# Designing an antibody Fv against bacterial tRNA-specific adenosine deaminase

Target, tRNA-specific adenosine deaminase: MNYALKEAEKAFDKNEIPVGCIIVFSNTIIAKAHNQVESLKDPTAHAEILAITSASEYLQSKQLIGCSMYVTLEPCVMCAGAVVHSKIENVFFGAFDNKSGACGSVFNITNNKALNHKCNVLGGILDDKCGSILKSFFDVRR

Starting Fv, with heavy (HC) and light (LC) chains each numbered sequentially: VH: QVQLQESGPGLVKPSQTLSLTCSFSGFSFNSDADVIGWIRQPSGKGLEWLAYILDTVYESYNPSLKSRLTISKDTSKNQVSLKITSVTAADTAVYFCARVQNNGFAYWGQGTLVTVSS VL: DIQMTQSTSSLSASVGDRVTITCRASQRTGLNVAWYQQKPGKAVKLLIYYAIDLASGVPSRFSGSGSGTDYTLTISSLQQEDFATYFCQQPSSSSFTFGQGTKLEIK

Predicted structure:
Amino acid sequence: MNYALKEAEKAFDKNEIPVGCIIVFSNTIIAKAHNQVESLKDPTAHAEILAITSASEYLQSKQLIGCSMYVTLEPCVMCAGAVVHSKIENVFFGAFDNKSGACGSVFNITNNKALNHKCNVLGGILDDKCGSILKSFFDVRR
Amino acid sequence: QVQLQESGPGLVKPSQTLSLTCSFSGFSFNSDADVIGWIRQPSGKGLEWLAYILDTVYESYNPSLKSRLTISKDTSKNQVSLKITSVTAADTAVYFCARVQNNGFAYWGQGTLVTVSS
Amino acid sequence: DIQMTQSTSSLSASVGDRVTITCRASQRTGLNVAWYQQKPGKAVKLLIYYAIDLASGVPSRFSGSGSGTDYTLTISSLQQEDFATYFCQQPSSSSFTFGQGTKLEIK
């Protein structure tokens, strides 16, 4: 999770919502990304989406079987769907997102019975630090 | 398929260190991502979460007990250990290990009773 | 930390009854609530996760509902084997908290 926090700091410094994400395979970080919605003028350029694309290129595979995602904020519906589509095994997240979270807070997408893949999910990892960077971002911009 | 088994000393004297071991199987092939936690239940009372461990380095502890708890994982043996220092009669309980999954405890061991008595 | 309160410590009911057990969180938890069944001499069993989803092998007479702060476990037609203690649980901020438990007894 600390490497995901470093990516969130990069987004913070670029005036982006400070969400960072890494993907791990066989104890190796194969992807790191941060939110780039404003930089890329792309409303789908979330840390999770960019990390999945990068990990797919690293593995030369459309499926991320055996991979674990670490992300500083609970994935939204779009990102949770991408996690399911990519067959990621585990999702570990920091701060719970009670407005948009799709891994238990508002919706359950990552472990939904109607879908063809279910992830193992655990939230609250380094929640203090993950929540603090988000709070600092919005406080400074208000 | 998923199995967890606790083992412990049964009886521990006050002020000593309580050591518990959880042996587990049937988890994912990526054992570094397996999350194992410990919960206890004093007789006739509710459940109290103690700790969990993700991989061999990230540990999370119940803040009220953190100073006395140590959790560790041996991935080569598929074992997770819990130590509680300076035990008292208040630490007498049934101790369970469990797999942490989907923000909860999906699979539980049968529990092992530990009694703290002089 | 989020406190989970089961205001009823015990309930008495008869086989065939519809039983509702309640749990209240001190703060909003969304769908992040689980329900557990505990019988003496048996392993604790996960019944419901994400507030409404049945765990594998759990009979369809069990259901969960609620969101925000108020959650319920419902048994639509009580069976003899359903007499047990039931706990709610939630994860928050790297902490897991359980309700105090509700014992369901034969009337």

All structures and binding effects here are inferred by computation rather than observed.

## Round 1

Q: What happens with isoleucine in place of HC Tyr52 and aspartate in place of HC Asn103?

A: This is a poorer predicted binder than the starting design, which remains the reference. HC Tyr52 rests against target Leu122, and HC Asn103 hydrogen-bonds to the target backbone at Val121 and Gly123. The variant cannot be placed reliably, so the lost ring, the new charge or both could be responsible.

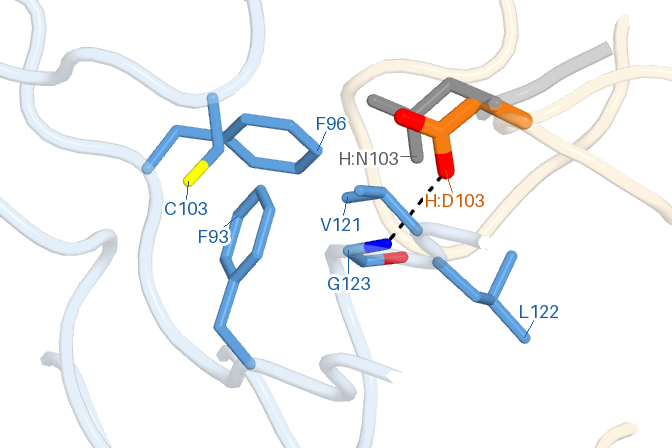
Aspartate in place of HC Asn103 near target Val121 and Gly123, with the old side chain gray, the new one orange and target residues blue. Throughout, dashed lines are the polar contacts of just the one model drawn; the text follows the consensus of the predictions, so the two can differ.

## Round 2

Q: How about aspartate in place of LC Gly30 and glutamate in place of LC Ser94?

A: Predicted binding is far poorer, and the reference stands. LC Gly30 grazes target Gly104 and Ser105, while LC Ser94 has no consistent partner. No dependable model of the complex emerges to show whether either acid is tolerated.

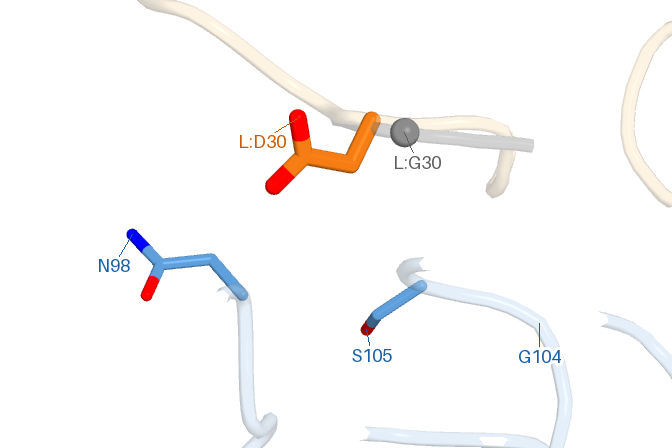
Aspartate in place of LC Gly30, near target Asn98, Gly104 and Ser105.

## Round 3

Q: What does phenylalanine in place of HC Tyr52 do?

A: It gives a poorer predicted binder and is dropped. Phenylalanine retains the ring that meets target Leu122, yet the binding geometry becomes uncertain. The missing hydroxyl apparently matters, though the contacts do not reveal why.

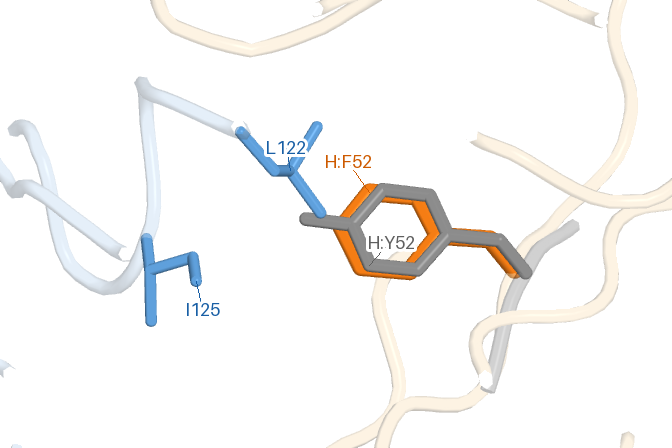
Phenylalanine in place of HC Tyr52, near target Leu122 and Ile125.

## Round 4

Q: And glutamate in place of LC Leu54?

A: Predicted binding is about the same, so leucine stays. Either residue hydrogen-bonds to target Lys113 through its own backbone, which may explain why the side chain matters little. Elsewhere, HC Asp32 loses its packing against target Asn27.

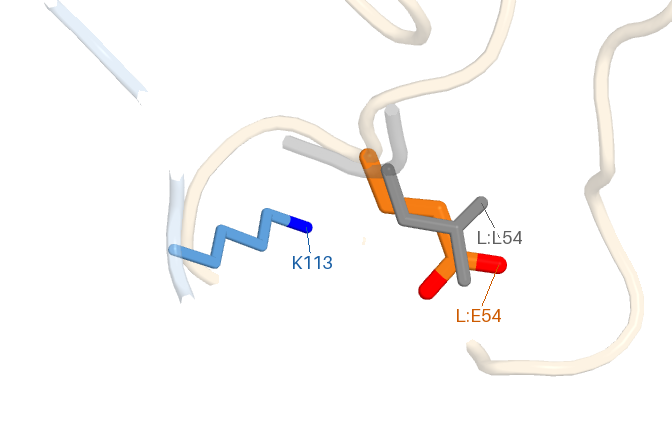
Glutamate in place of LC Leu54, near target Lys113.

## Round 5

Q: What follows from tyrosine in place of LC Gly30?

A: A poorer predicted binder results, and glycine stays. As with aspartate here, the complex cannot be modelled with confidence. Glycine's small size or backbone freedom may suit this spot beside target Gly104 and Ser105.

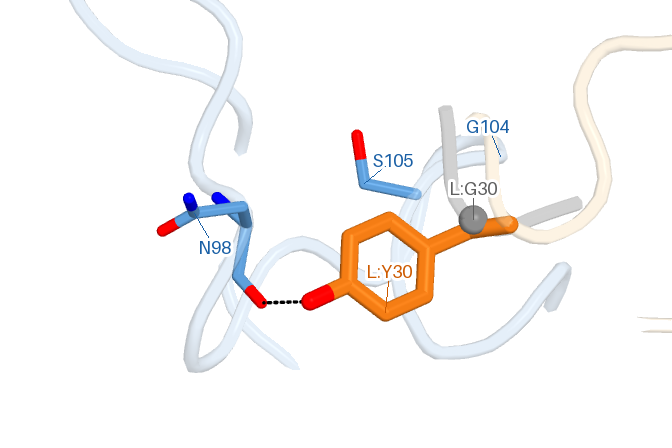
Tyrosine in place of LC Gly30, near target Asn98, Gly104 and Ser105.

## Round 6

Q: How does histidine in place of LC Pro91 fare?

A: The variant is a better predicted binder and becomes the reference. Proline lies against target Phe96, whereas histidine hydrogen-bonds to the backbone of target Gly123. That bond, impossible for proline's side chain, plausibly explains the gain. LC Tyr49 and LC Asp53 also add contacts with target Asn111, while LC Leu54 releases target Lys113.

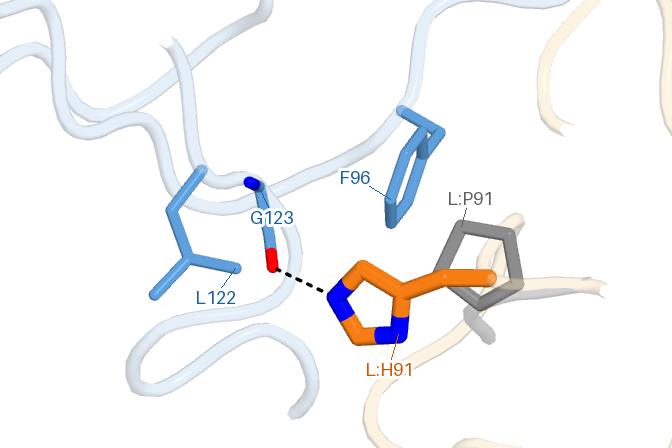
Histidine in place of LC Pro91, near target Phe96, Leu122 and Gly123.

## Round 7

Q: What about tyrosine in place of LC Asn32 and asparagine in place of LC Ser92?

A: The result is a comparable predicted binder, and neither change is kept. LC Asn32 sits against target Gly104. Tyrosine reaches further, meeting target Phe93 and Phe96 and hydrogen-bonding to target Glu74 and the backbone from Cys103 to Ser105. LC position 92 stays peripheral. However, LC Leu31, Tyr50 and Asp53 lose contacts, perhaps cancelling the gains.

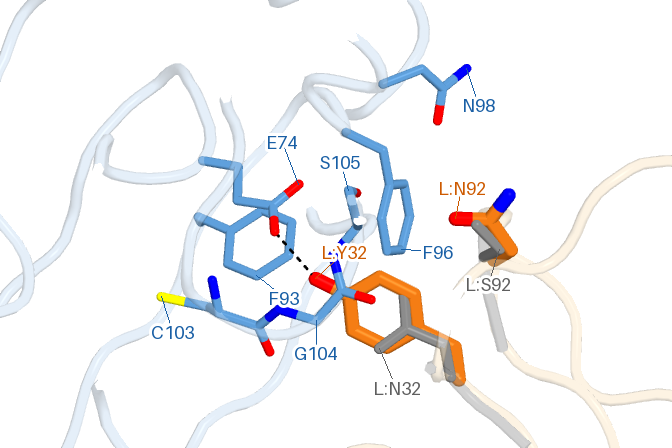
Tyrosine in place of LC Asn32 and asparagine in place of LC Ser92, near target Glu74, Phe96 and Gly104.

## Round 8

Q: What comes of leucine in place of HC Val35?

A: Predicted binding hardly moves, so valine remains. Both side chains nestle against target Leu122, suggesting that either hydrophobic shape serves. New contacts elsewhere with target Tyr70 and Cys103 accompany losses at target Asn111.

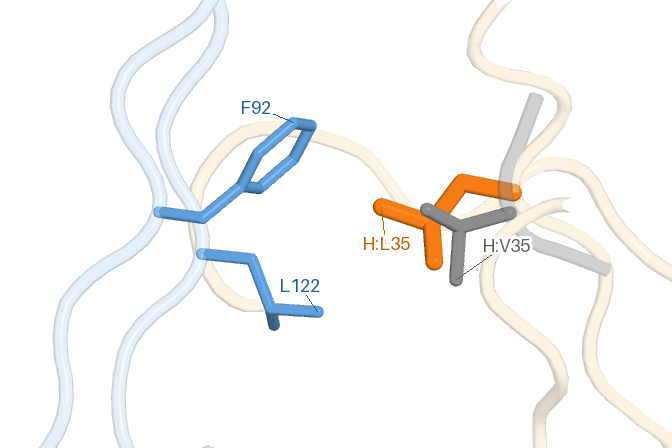
Leucine in place of HC Val35, near target Phe92 and Leu122.

## Round 9

Q: How do histidine in place of LC Tyr49 and isoleucine in place of LC Ser93 fare?

A: They give a similar predicted binder, leaving the reference unchanged. The tyrosine both leans on and hydrogen-bonds to target Asn111, which histidine merely brushes. Isoleucine, like serine, scarcely reaches target Phe96. LC Ser94 gains packing against target Gly124, possibly compensating.

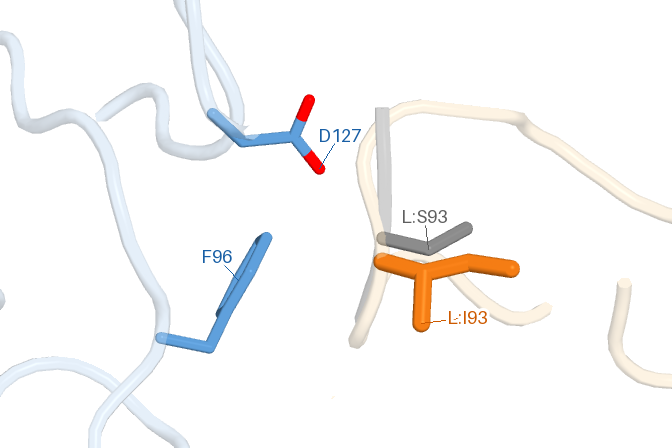
Isoleucine in place of LC Ser93, near target Phe96 and Asp127.

## Round 10

Q: What happens with methionine in place of HC Val100 and leucine in place of LC Ser93?

A: This pair makes a poorer predicted binder and is set aside. Valine fits against target Leu122, but methionine only skims it, and LC position 93 remains marginal. Contacts with target Asn111 also fall away, despite gains at target Gly104 and Phe96. The longer, flexible methionine may fit less well, although neither change is tested alone.

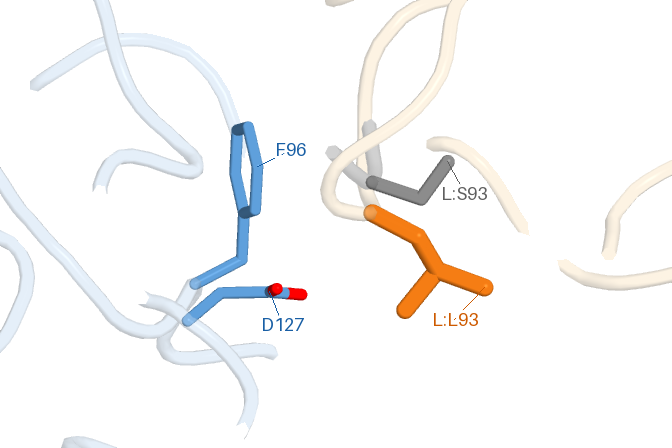
Leucine in place of LC Ser93, near target Phe96 and Asp127.

## Round 11

Q: And aspartate in place of HC Ala33, with tryptophan in place of HC Tyr58?

A: Predicted binding is roughly level, and the reference holds. Aspartate trades alanine's contact with target Phe92 for hydrogen bonds to target Ser68 and Tyr70. Tryptophan still covers target Ile125 and Leu126 but lacks tyrosine's bond to the latter's backbone. These exchanges, with shifts elsewhere, may balance out.

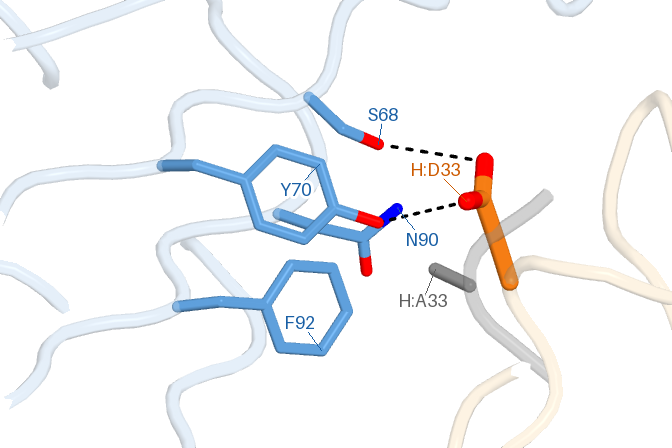
Aspartate in place of HC Ala33, near target Ser68, Tyr70 and Phe92.

## Round 12

Q: What about alanine in place of LC Tyr50 and glycine in place of LC Phe96?

A: The variant is a far poorer predicted binder and is discarded. LC Tyr50 spreads across target Gly104, Asn108 and Asn111, while LC Phe96 only grazes target Leu122. Without these rings, no reliable binding arrangement appears. Lost packing, lost support for the antibody's loops, or both could account for this.

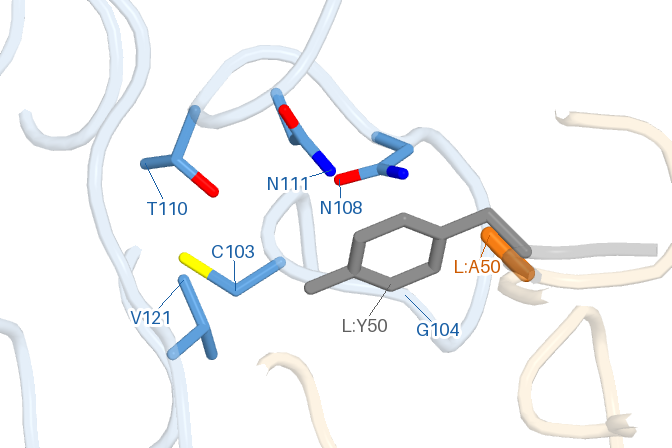
Alanine in place of LC Tyr50, near target Gly104, Asn108 and Asn111.

## Round 13

Q: What comes of aspartate in place of HC Tyr58 and glutamine in place of LC Asp53?

A: Together they make a far better predicted binder, which becomes the reference. HC Asp58 gives up tyrosine's contacts with target Leu126, stays against target Ile125 and hydrogen-bonds to the backbone of target Met1.

LC Asp53 hydrogen-bonds to target Asn108 and Asn111. Glutamine keeps the Asn108 bond, bonds to the target backbone at Asn111 and Lys113, and lies against that lysine. Its longer reach and ability to donate hydrogen bonds may suit this loop. HC Leu54, HC Asn102 and LC Tyr50 also gain contacts. The credit cannot be divided between the changes.

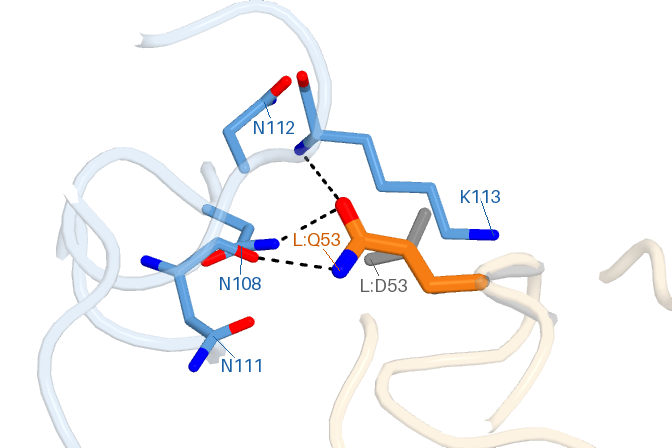
Glutamine in place of LC Asp53, near target Asn108, Asn111 and Lys113.

## Round 14

Q: What does glycine in place of LC Ser93 do?

A: It leaves predicted binding about the same, so serine stays. Both residues make only glancing contact around target Phe96 and Asp127, suggesting that this side chain contributes little in the reference.

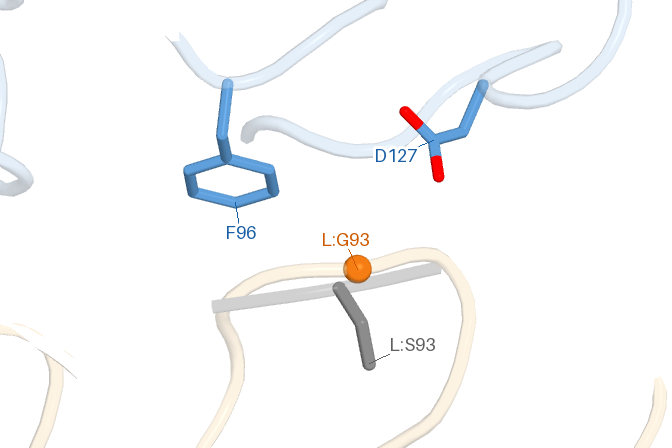
Glycine in place of LC Ser93, near target Phe96 and Asp127.

## Round 15

Q: How about methionine in place of LC His91 and asparagine in place of LC Ser94?

A: This is a poorer predicted binder, and neither change is kept. Methionine settles against target Phe96 and Leu122 but loses histidine's bond to target Gly123. Asparagine meets target Gly124 more fully than serine does. Together with the proline comparison, this suggests that hydrogen bonding outweighs packing at LC position 91, though the asparagine may share responsibility.

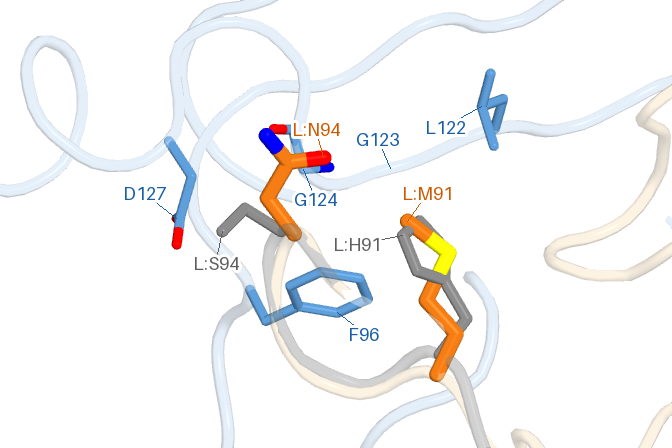
Methionine in place of LC His91 and asparagine in place of LC Ser94, near target Phe96, Gly123 and Gly124.

## The resulting design

The best design overall comes from round 13: VH: QVQLQESGPGLVKPSQTLSLTCSFSGFSFNSDADVIGWIRQPSGKGLEWLAYILDTVDESYNPSLKSRLTISKDTSKNQVSLKITSVTAADTAVYFCARVQNNGFAYWGQGTLVTVSS VL: DIQMTQSTSSLSASVGDRVTITCRASQRTGLNVAWYQQKPGKAVKLLIYYAIQLASGVPSRFSGSGSGTDYTLTISSLQQEDFATYFCQQHSSSSFTFGQGTKLEIK

It carries histidine in place of LC Pro91, aspartate in place of HC Tyr58 and glutamine in place of LC Asp53. It is a far better predicted binder than the start, with a confidently modelled interface.

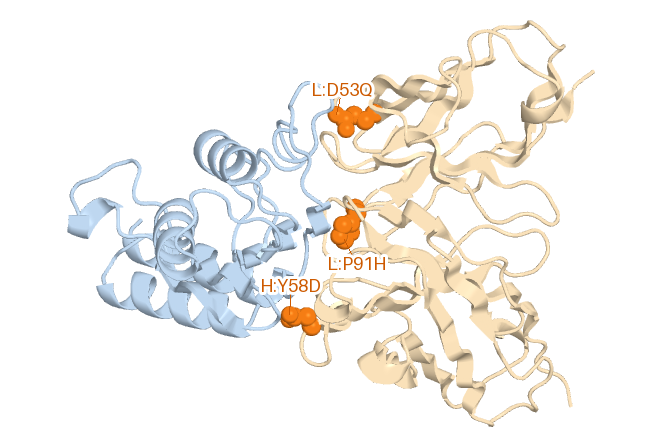
The final complex, with the target pale blue, the binder pale orange and side chains that differ from the start as orange spheres.

## What this target wants

The predictions favor hydrophobic packing on the target's strands. HC Val35, Tyr52 and Val100 surround target Leu122, while HC Leu54 covers target Tyr70 and Phe92. Along the target loop from Cys103 to Asn111, they favor nonpolar and aromatic surfaces, supplied by LC Leu31 and Tyr50.

They also favor polar residues that bond to the target's backbone: HC Asn102 and Asn103, LC His91, and the pairing of HC Asp58 with LC Gln53. Extra contacts alone, as with tyrosine at LC position 32, need not improve predicted binding.

The predictions argue against replacing HC Tyr52, even with phenylalanine, or enlarging LC Gly30. From paired changes only, they also discourage methionine at HC position 100 or LC position 91, and removing the rings of LC Tyr50 and LC Phe96 together.